Designing a nanobody against dihydroneopterin aldolase

The target is dihydroneopterin aldolase from Alphaproteobacteria; the chain used here may be one domain of it.

Target sequence: MIRKQRSIAVENLVVSASIGIYPHEHEAPQRVRLSFDAEVALPDSLSDDFSNVLSYEVFVNTARAMMLEGHFNLLETLVDELADRVFSDTRMISLRVKGEKLDVFEDAESASVTVTLSREP

Starting nanobody sequence: DVQLQESGGGLVQAGGSLRLSCAASGSISRIVWYGWWRQAPGKEREFVARILRNGDTYLADSVKGRFTISIDSAENTLALQMNRLKPEDTAVYYCFAADVYKYWGQGTQVTVSS

Predicted complex (target, then binder):
């Protein structure tokens, strides 16, 4: 018996975000790098038909729309909200979202938050 | 590709008012942030004000209560209303916009005489 498991992903999407609590963080946007990895339900039949699959475009479209909504004080809030929005599609069995602030430290590549969501069987 | 064009600069007496405008054109759908920066002779460029797409504003302490930033989304025009101008406000004012890239206008001169 062959078991199949399918994941979809978008890696290292860079967006411009209004984020942070310090005064200088209100004076310029910051680069946030987002990565999404989701396990998705398999359809009964694929039939090379886009209606049978969950599009990874949902990650990009949701992220870009969210960045236009206003200022986030915390990276935790941004990542939590983003994860909650994309996980609303029940075809998504599990989801991992990582958000990275790229401009926080001169000598570190990033500071990050990762959220993992899953559904009970 | 985003282009920014400032207008409205000039000479004004201390205590007077000016309104700067900045027309934005091109691929502006992803712009998160619009703003104004200024640079006085011999000084570094400094933040003046910014407005987010949702209308949220933030102004530098030195201009709070005197300057107002606004955007007309239908016309894609950013404005800076400057009231009670002081000689210290004399500078070249630059329109600024950002998505993952940063875009600058060419600047407009504001001179406030005592």
């Amino acid at each position: 018996m062959i078991r199949k498991q399918r994941s979809i992903a978008v890696e290292n999407l860079v967006v411009s975000a209004s984020i942070g609590i310090y005064p200088h963080e209100h004076e310029a946007p910051q680069r946030v790098r987002l990565s999404f990895d989701a396990e998705v339900a398999l359809p009964d039949s694929l039939s090379d038909d886009f209606s049978n699959v969950l599009s990874y475009e949902v990650f990009v479209n949701t992220a870009r729309a969210m960045m236009l909504e206003g200022h986030f004080n915390l990276l935790e809030t941004l990542v939590d909200e983003l994860a909650d929005r994309v996980f609303s599609d029940t075809r998504m069995i599990s989801l991992r979202v990582k958000g990275e602030k790229l401009d926080v430290f001169e000598d570190a590549e990033s500071a990050s938050v990762t959220v993992t969501l899953s559904r009970e069987p | 590709d985003v282009q920014l064009q400032e207008s409205g600069g000039g000479l004004v007496q201390a205590g007077g008012s000016l309104r700067l405008s900045c027309a934005a054109s091109g691929s502006i759908s992803r712009i998160v942030w619009y703003g104004w920066w200024r640079q006085a002779p011999g000084k570094e460029r400094e933040f003046v004000a910014r407005i987010l797409r949702n209308g949220d504003t933030y102004l530098a302490d030195s201009v709070k209560g005197r300057f107002t930033i606004s955007i007309d989304s239908a016309e894609n025009t950013l404005a800076l209303q400057m009231n009670r101008l002081k000689p210290e406000d004399t500078a070249v004012y630059y329109c600024f916009a950002a998505d993952v890239y940063k875009y600058w206008g060419q600047g407009t001169q504001v001179t406030v005489s005592s």

The structures and the outcomes described below both come from a structure prediction model's reading of the interface; nothing here was measured in a laboratory.

The first trial makes two mutations in the binder's CDR2, L52Y and Y58H (residues are counted straight along each chain, not by an antibody scheme). Together they are predicted to diminish binding greatly, and the starting design remains the running best. Before the change, L52 rests against the target's S18, G70 and H71, while Y58 packs on the target's H26. The model cannot place the double mutant with confidence, so no new contacts can be read, and the pair doesn't show which mutation does the harm.

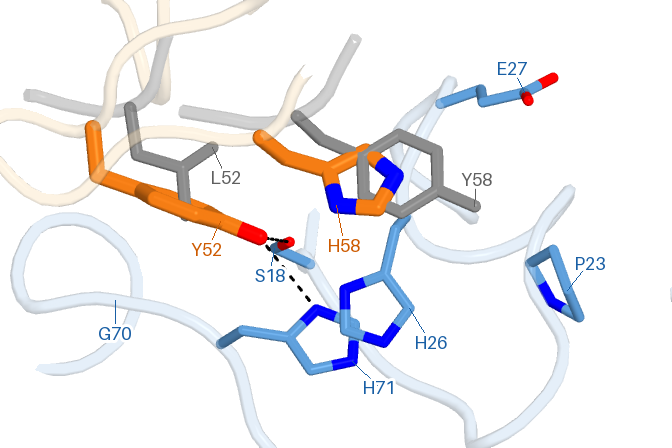
Close-up of L52Y and Y58H, old side chains gray and new ones orange, with target residues S18, P23, H26, E27, G70 and H71 in blue. Throughout, dashed lines are the polar contacts of just the one model drawn; a bond that most other predictions lack is treated as absent in the text.

The next trial changes position 58 alone, with Y58Q. Predicted binding is again much weaker, and the running best stays as it was. Y58 offers an aromatic ring to the target's H26; glutamine is polar and has no ring. The variant gets no reliable pose, so its contacts are unknown, but losing the aromatic surface beside H26 is a likely reason for the drop.

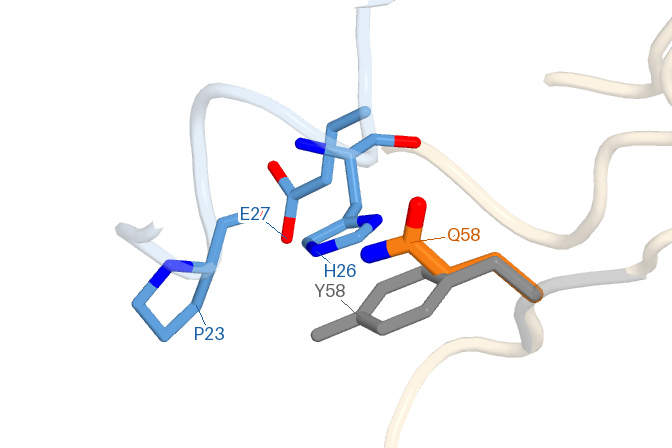
Close-up of Y58Q, laid onto the earlier design's pose, with target residues P23, H26 and E27.

D99H moves to CDR3. Predicted binding is weaker, though not drastically, so the mutation is not kept. D99 hydrogen-bonds to the target's S16 through its own backbone, and H99 keeps that same bond. The listed contacts therefore don't explain the loss. The swap does remove a negative charge and bring in a larger side chain, and either may matter.

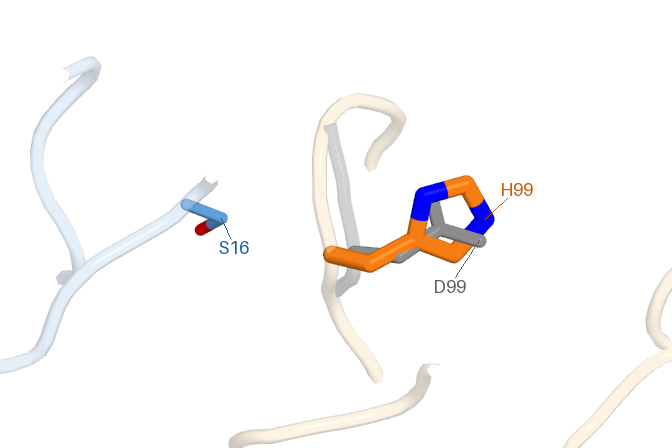
Close-up of D99H, with target residue S16.

Trial four pairs R50L in CDR2 with V100N in CDR3. The pair is predicted to diminish binding greatly, and the running best is unchanged. R50's side chain hydrogen-bonds to the target's H26, at both its backbone and its side chain, while V100 packs on the target's V14 and V15. Leucine cannot form such hydrogen bonds, and asparagine is a polar replacement beside two greasy valines. Both swaps look unfavorable, but the model finds no dependable pose, and the trial cannot divide the blame.

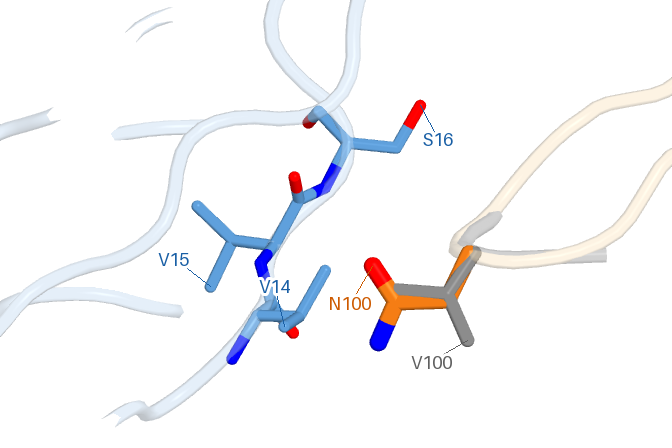
Close-up of V100N, laid onto the earlier design's pose, with target residues V14, V15 and S16.

Y58W returns to the CDR2 position facing the target's H26. Predicted binding is improved, and the mutation is carried forward in a new running best. W58 still packs on H26, as Y58 did, and the binder's F96 in CDR3 now also packs on the target's P29. A plausible reading is that tryptophan's larger aromatic surface suits this spot, where glutamine fares badly.

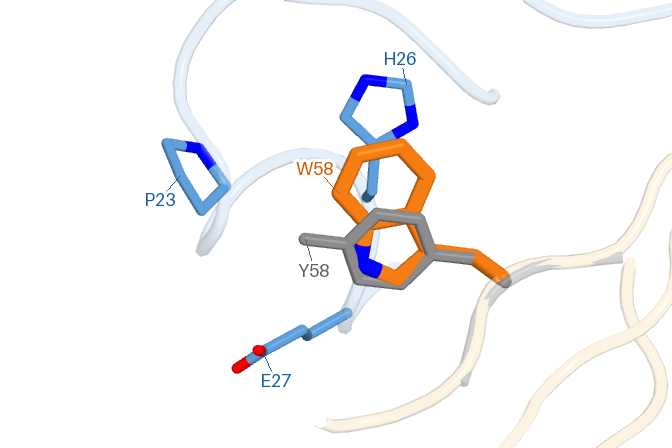
Close-up of Y58W, with target residues P23, H26 and E27.

V32Y enlarges a CDR1 side chain. It is predicted to diminish binding greatly, so V32 stays. In the running best, V32 packs on the target's S16 and M67. Y32 appears to gain a good deal: hydrogen bonds to S16 and to the backbone of S16, A17 and S18, plus packing on S16, A17 and L68. Yet the prediction falls sharply. Perhaps the bulkier, more polar tyrosine strains a site that suits a small side chain; the contacts themselves don't show it.

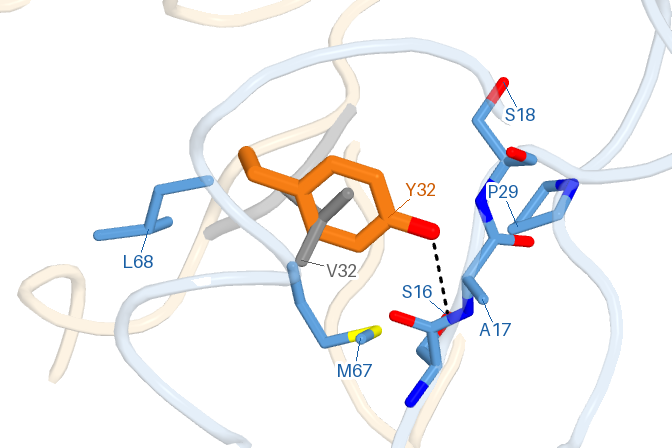
Close-up of V32Y, with target residues S16, A17, S18, P29, M67 and L68.

The next trial combines V32I in CDR1 with W58L in CDR2. Predicted binding is weaker, and neither mutation is kept. I32 reaches more of the target than V32 does, touching A17 and L68 as well as S16 and M67. L58 still packs on H26 but has no aromatic ring, and R50 loses its hydrogen bond to the H26 side chain. The binder's A98 gains contact with P29. The losses around H26 may outweigh the gains, though the two mutations are not tested apart.

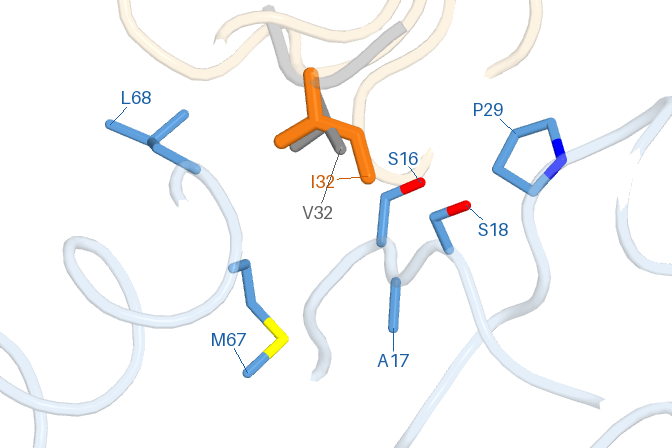
Close-up of V32I, with target residues S16, A17, S18, P29, M67 and L68.

W33K puts a charged, flexible side chain in CDR1. Predicted binding is reduced, and W33 remains in the running best. W33 packs on the target's S18, H26, E27, A28 and P29. K33 keeps contact with S18, A28 and P29, and its side chain hydrogen-bonds to the backbone of E25, H26 and A28. A98 also gains packing on P29, and V100 on S16. Even so, the new bonds don't make up the difference, possibly because a charged lysine pays a cost when it is buried.

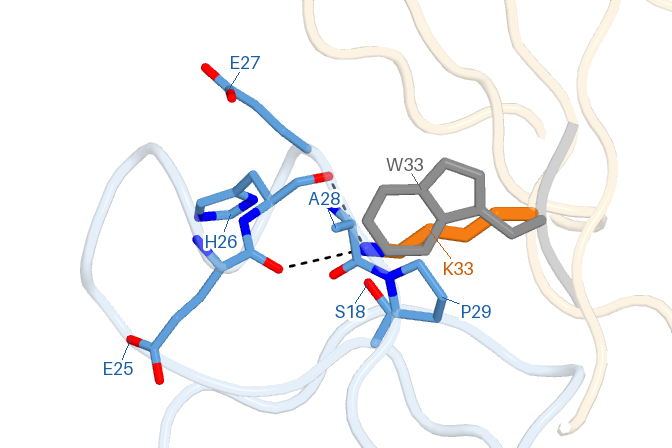
Close-up of W33K, with target residues S18, E25, H26, E27, A28 and P29.

D99Y tests the CDR3 position again, this time with a large aromatic residue. Predicted binding is much weaker, and D99 stays. The backbone hydrogen bond to the target's S16 survives, and Y99 packs on V15, but the neighboring V100 loses its own contact with V15. The likely problem is size: tyrosine seems to take over a place that V100 already fills.

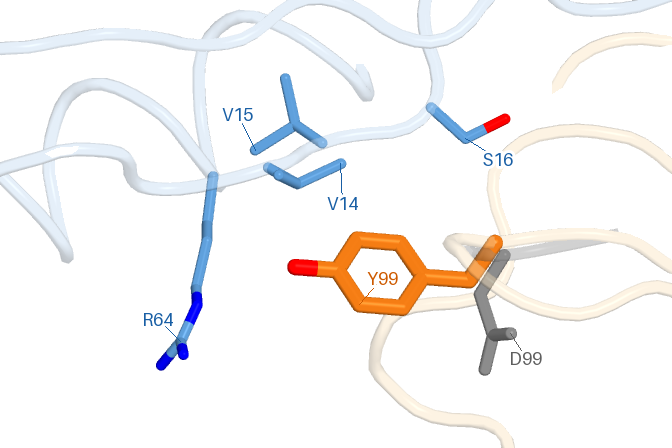
Close-up of D99Y, with target residues V14, V15, S16 and R64.

R50K keeps the positive charge in CDR2 but changes the side chain that carries it. It is predicted to diminish binding, so the arginine is retained. K50 still hydrogen-bonds to the backbone of H26, packs on H26 and gains a bond to S18, but it loses the bond to the H26 side chain. Around it, W33 no longer packs on S18 or H26, and L52 no longer packs on S18, while A98 and K102 pick up contact with P29. Charge alone evidently doesn't replace arginine, whose larger hydrogen-bonding group may better hold this part of the interface together.

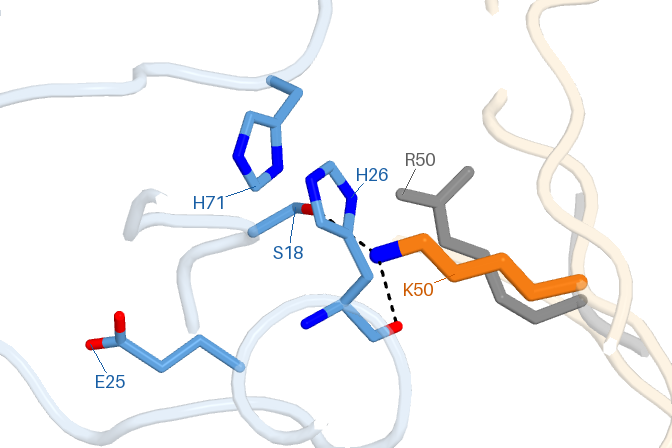
Close-up of R50K, with target residues S18, E25, H26 and H71.

L52F exchanges one greasy CDR2 side chain for a larger one. Predicted binding is much weaker, and the running best keeps L52. F52 still touches the target's S18 and G70 but loses H71. Nearby, W33 loses S18, R53 loses L68 and N54 loses its packing on E69; only A98 gains, against P29. Since the mutation stays hydrophobic, the likely trouble is bulk, with the larger ring disturbing its neighbors.

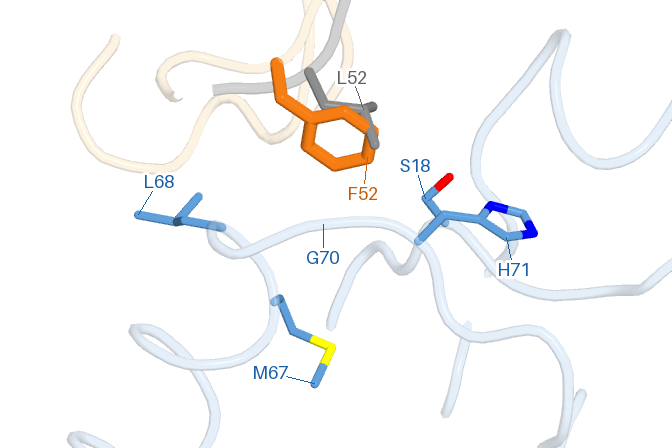
Close-up of L52F, with target residues S18, M67, L68, G70 and H71.

L52P and D56Y come together, both in CDR2. They are predicted to diminish binding greatly, and neither is carried forward. L52 contacts S18, G70 and H71, while D56 lies near H71 with only marginal contact. Once more the model settles on no trustworthy pose. Proline is smaller than leucine and restricts the backbone, which could disturb the loop, but the effect of D56Y cannot be separated from it.

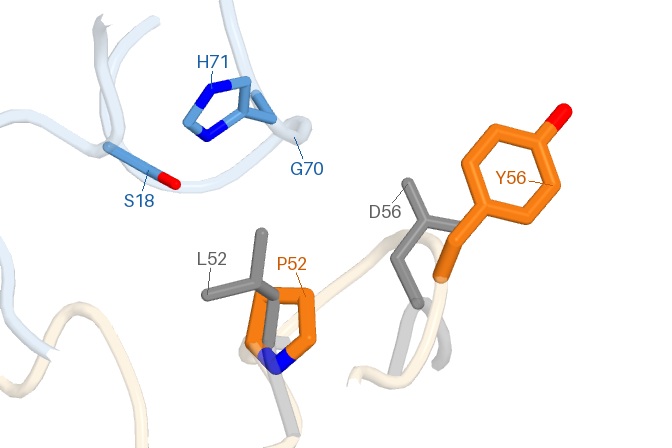
Close-up of L52P and D56Y, with target residues S18, G70 and H71.

W33M revisits the CDR1 position with an uncharged, flexible side chain. Predicted binding is stronger, and M33 joins W58 in the new running best. M33 touches less of the target than W33 did: it keeps E27, A28 and P29 but gives up S18 and H26. In exchange, R50 now packs on H26 and A98 on P29, although F96 loses its contact with P29. Methionine may work here because it stays hydrophobic while leaving its neighbors more room.

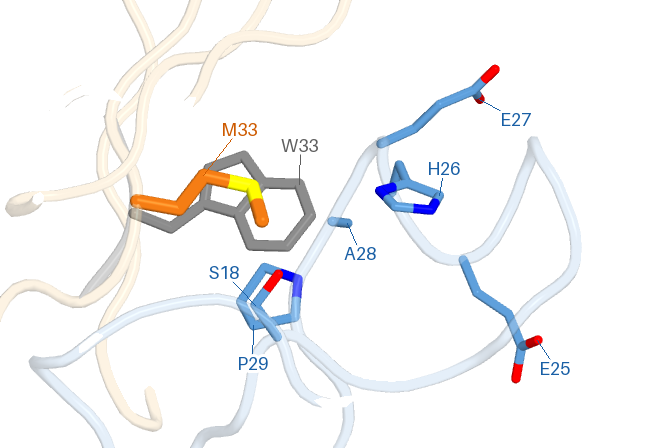
Close-up of W33M, with target residues S18, E25, H26, E27, A28 and P29.

S29D adds a negative charge in CDR1. Predicted binding is essentially unchanged, and the running best stands. S29 lies at the edge of the interface, only grazing the target's L68, and D29 does the same. With so little contact before or after, a small effect makes sense.

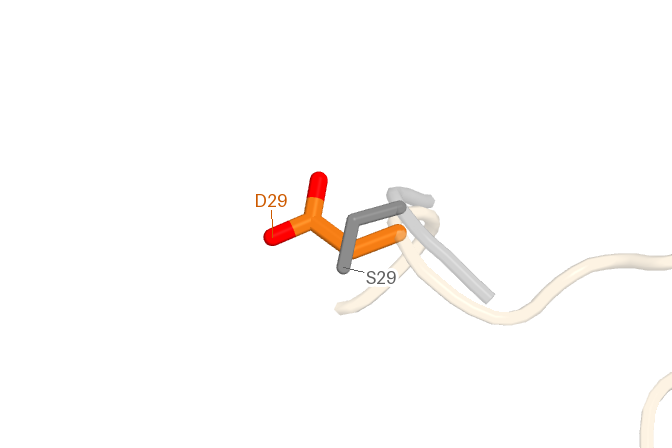
Close-up of S29D, with no target residue close enough to be drawn.

The following trial joins R30L in CDR1 to K102Y in CDR3. Together they are predicted to boost binding, and both enter the running best. R30 packs on the target's R64 despite their matching positive charges; L30 keeps the packing without the repulsion. K102 makes only slight contact with A28, whereas Y102 packs on P29 and its side chain hydrogen-bonds to P29's backbone. Either change could help, and this trial alone doesn't say which does.

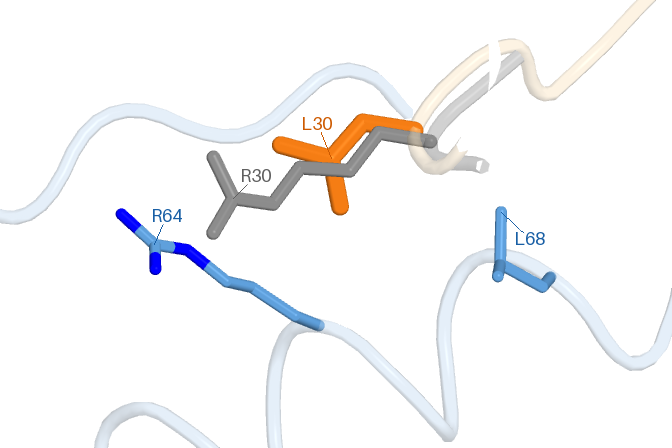
Close-up of R30L, with target residues R64 and L68.

S29P tries the edge of CDR1 again. Predicted binding is reduced, so S29 stays. P29 in the binder grazes the target's L68 just as the serine does, but the framework residue W37 loses its packing on the target's E27. Proline's rigidity may shift the loop and its surroundings, which would fit with aspartate being tolerated at the same position.

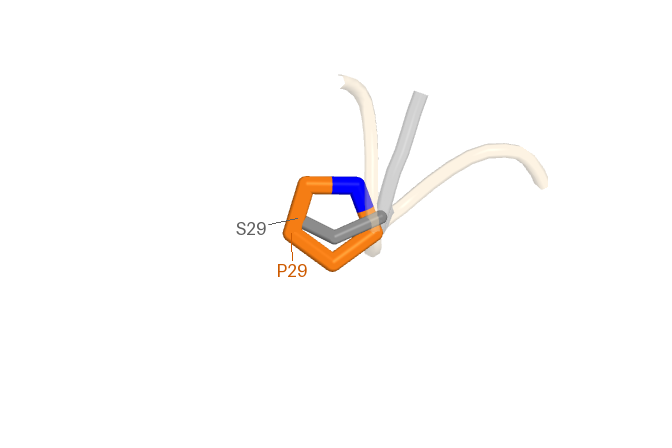
Close-up of S29P, with no target residue close enough to be drawn.

Y102N removes the recently added CDR3 tyrosine. Predicted binding is about the same, and Y102 is kept. The tyrosine's packing on the target's P29 and its hydrogen bond to P29's backbone both disappear, and N102 makes no lasting contact of its own. Those contacts therefore seem to add little to the prediction. This hints that R30L matters more in the earlier pair, but R30L is never tested alone.

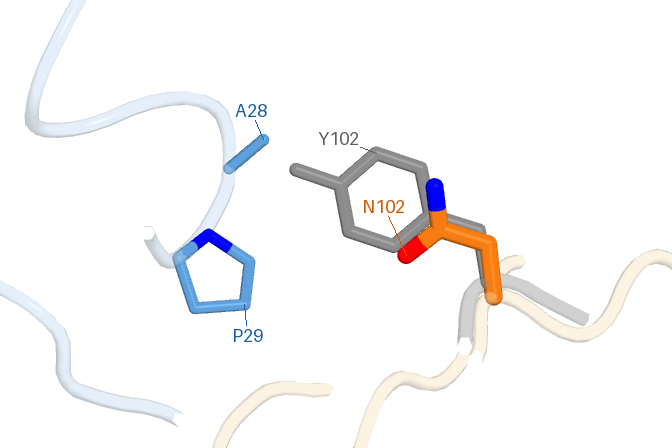
Close-up of Y102N, with target residues A28 and P29.

R50P replaces the CDR2 arginine with proline. Predicted binding is much weaker, and R50 stays. In the running best, R50 packs on the target's H26 and hydrogen-bonds to both its backbone and its side chain. Proline's side chain can form no hydrogen bonds, and it carries no charge. The model gives no dependable pose, but losing this anchor on H26 is a reasonable explanation.

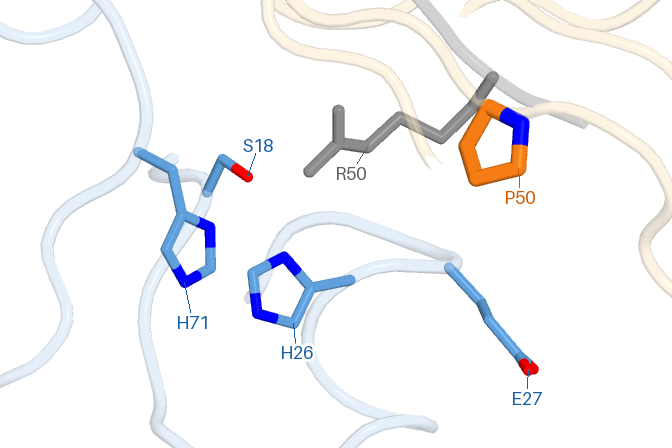
Close-up of R50P, laid onto the earlier design's pose, with target residues S18, H26, E27 and H71.

The overall best is thus the design carrying R30L, W33M, Y58W and K102Y, with predicted binding far stronger than the start's and an interface the model places confidently.

Final nanobody sequence: DVQLQESGGGLVQAGGSLRLSCAASGSISLIVMYGWWRQAPGKEREFVARILRNGDTWLADSVKGRFTISIDSAENTLALQMNRLKPEDTAVYYCFAADVYYYWGQGTQVTVSS

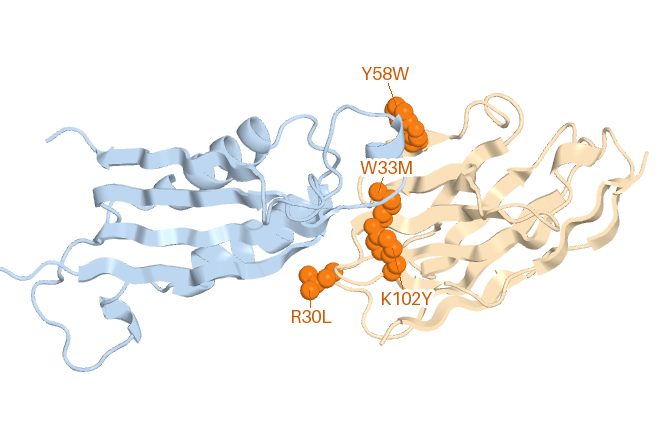
The whole final complex, with the target pale blue, the binder pale orange, and the side chains that differ from the start shown as orange spheres.

What does this target want from a binder? Around H26, the predictions favor arginine at position 50, which both packs and hydrogen-bonds there; lysine is weaker and proline much weaker. They also favor a large aromatic at 58, with tryptophan ahead of tyrosine and glutamine a poor choice. Beside E27, A28 and P29, position 33 does best with methionine, an uncharged and flexible hydrophobic, rather than tryptophan or lysine.

Position 52 calls for leucine against S18, G70 and H71: even phenylalanine is heavily penalized. At 32, valine is the safest choice near S16. Tyrosine fares much worse despite extra contacts, and isoleucine was tried only alongside another mutation. Position 99 favors aspartate, since histidine and tyrosine both lose ground while keeping the backbone bond to S16. Valine at 100 suits the greasy V14 and V15, though its one replacement was also tested in a pair.

Near R64, an uncharged leucine at 30 looks better than a second arginine, with the caution that it arrived together with K102Y. Position 102 itself seems forgiving, as tyrosine and asparagine are predicted to do equally well. Position 29 accepts serine or aspartate but not proline. Overall, the predictions favor keeping the hold on H26, matching hydrophobic side chains to the space available, and avoiding like charges, added bulk in tight spots and proline in the loops tested. They also warn that a longer list of contacts doesn't guarantee stronger predicted binding.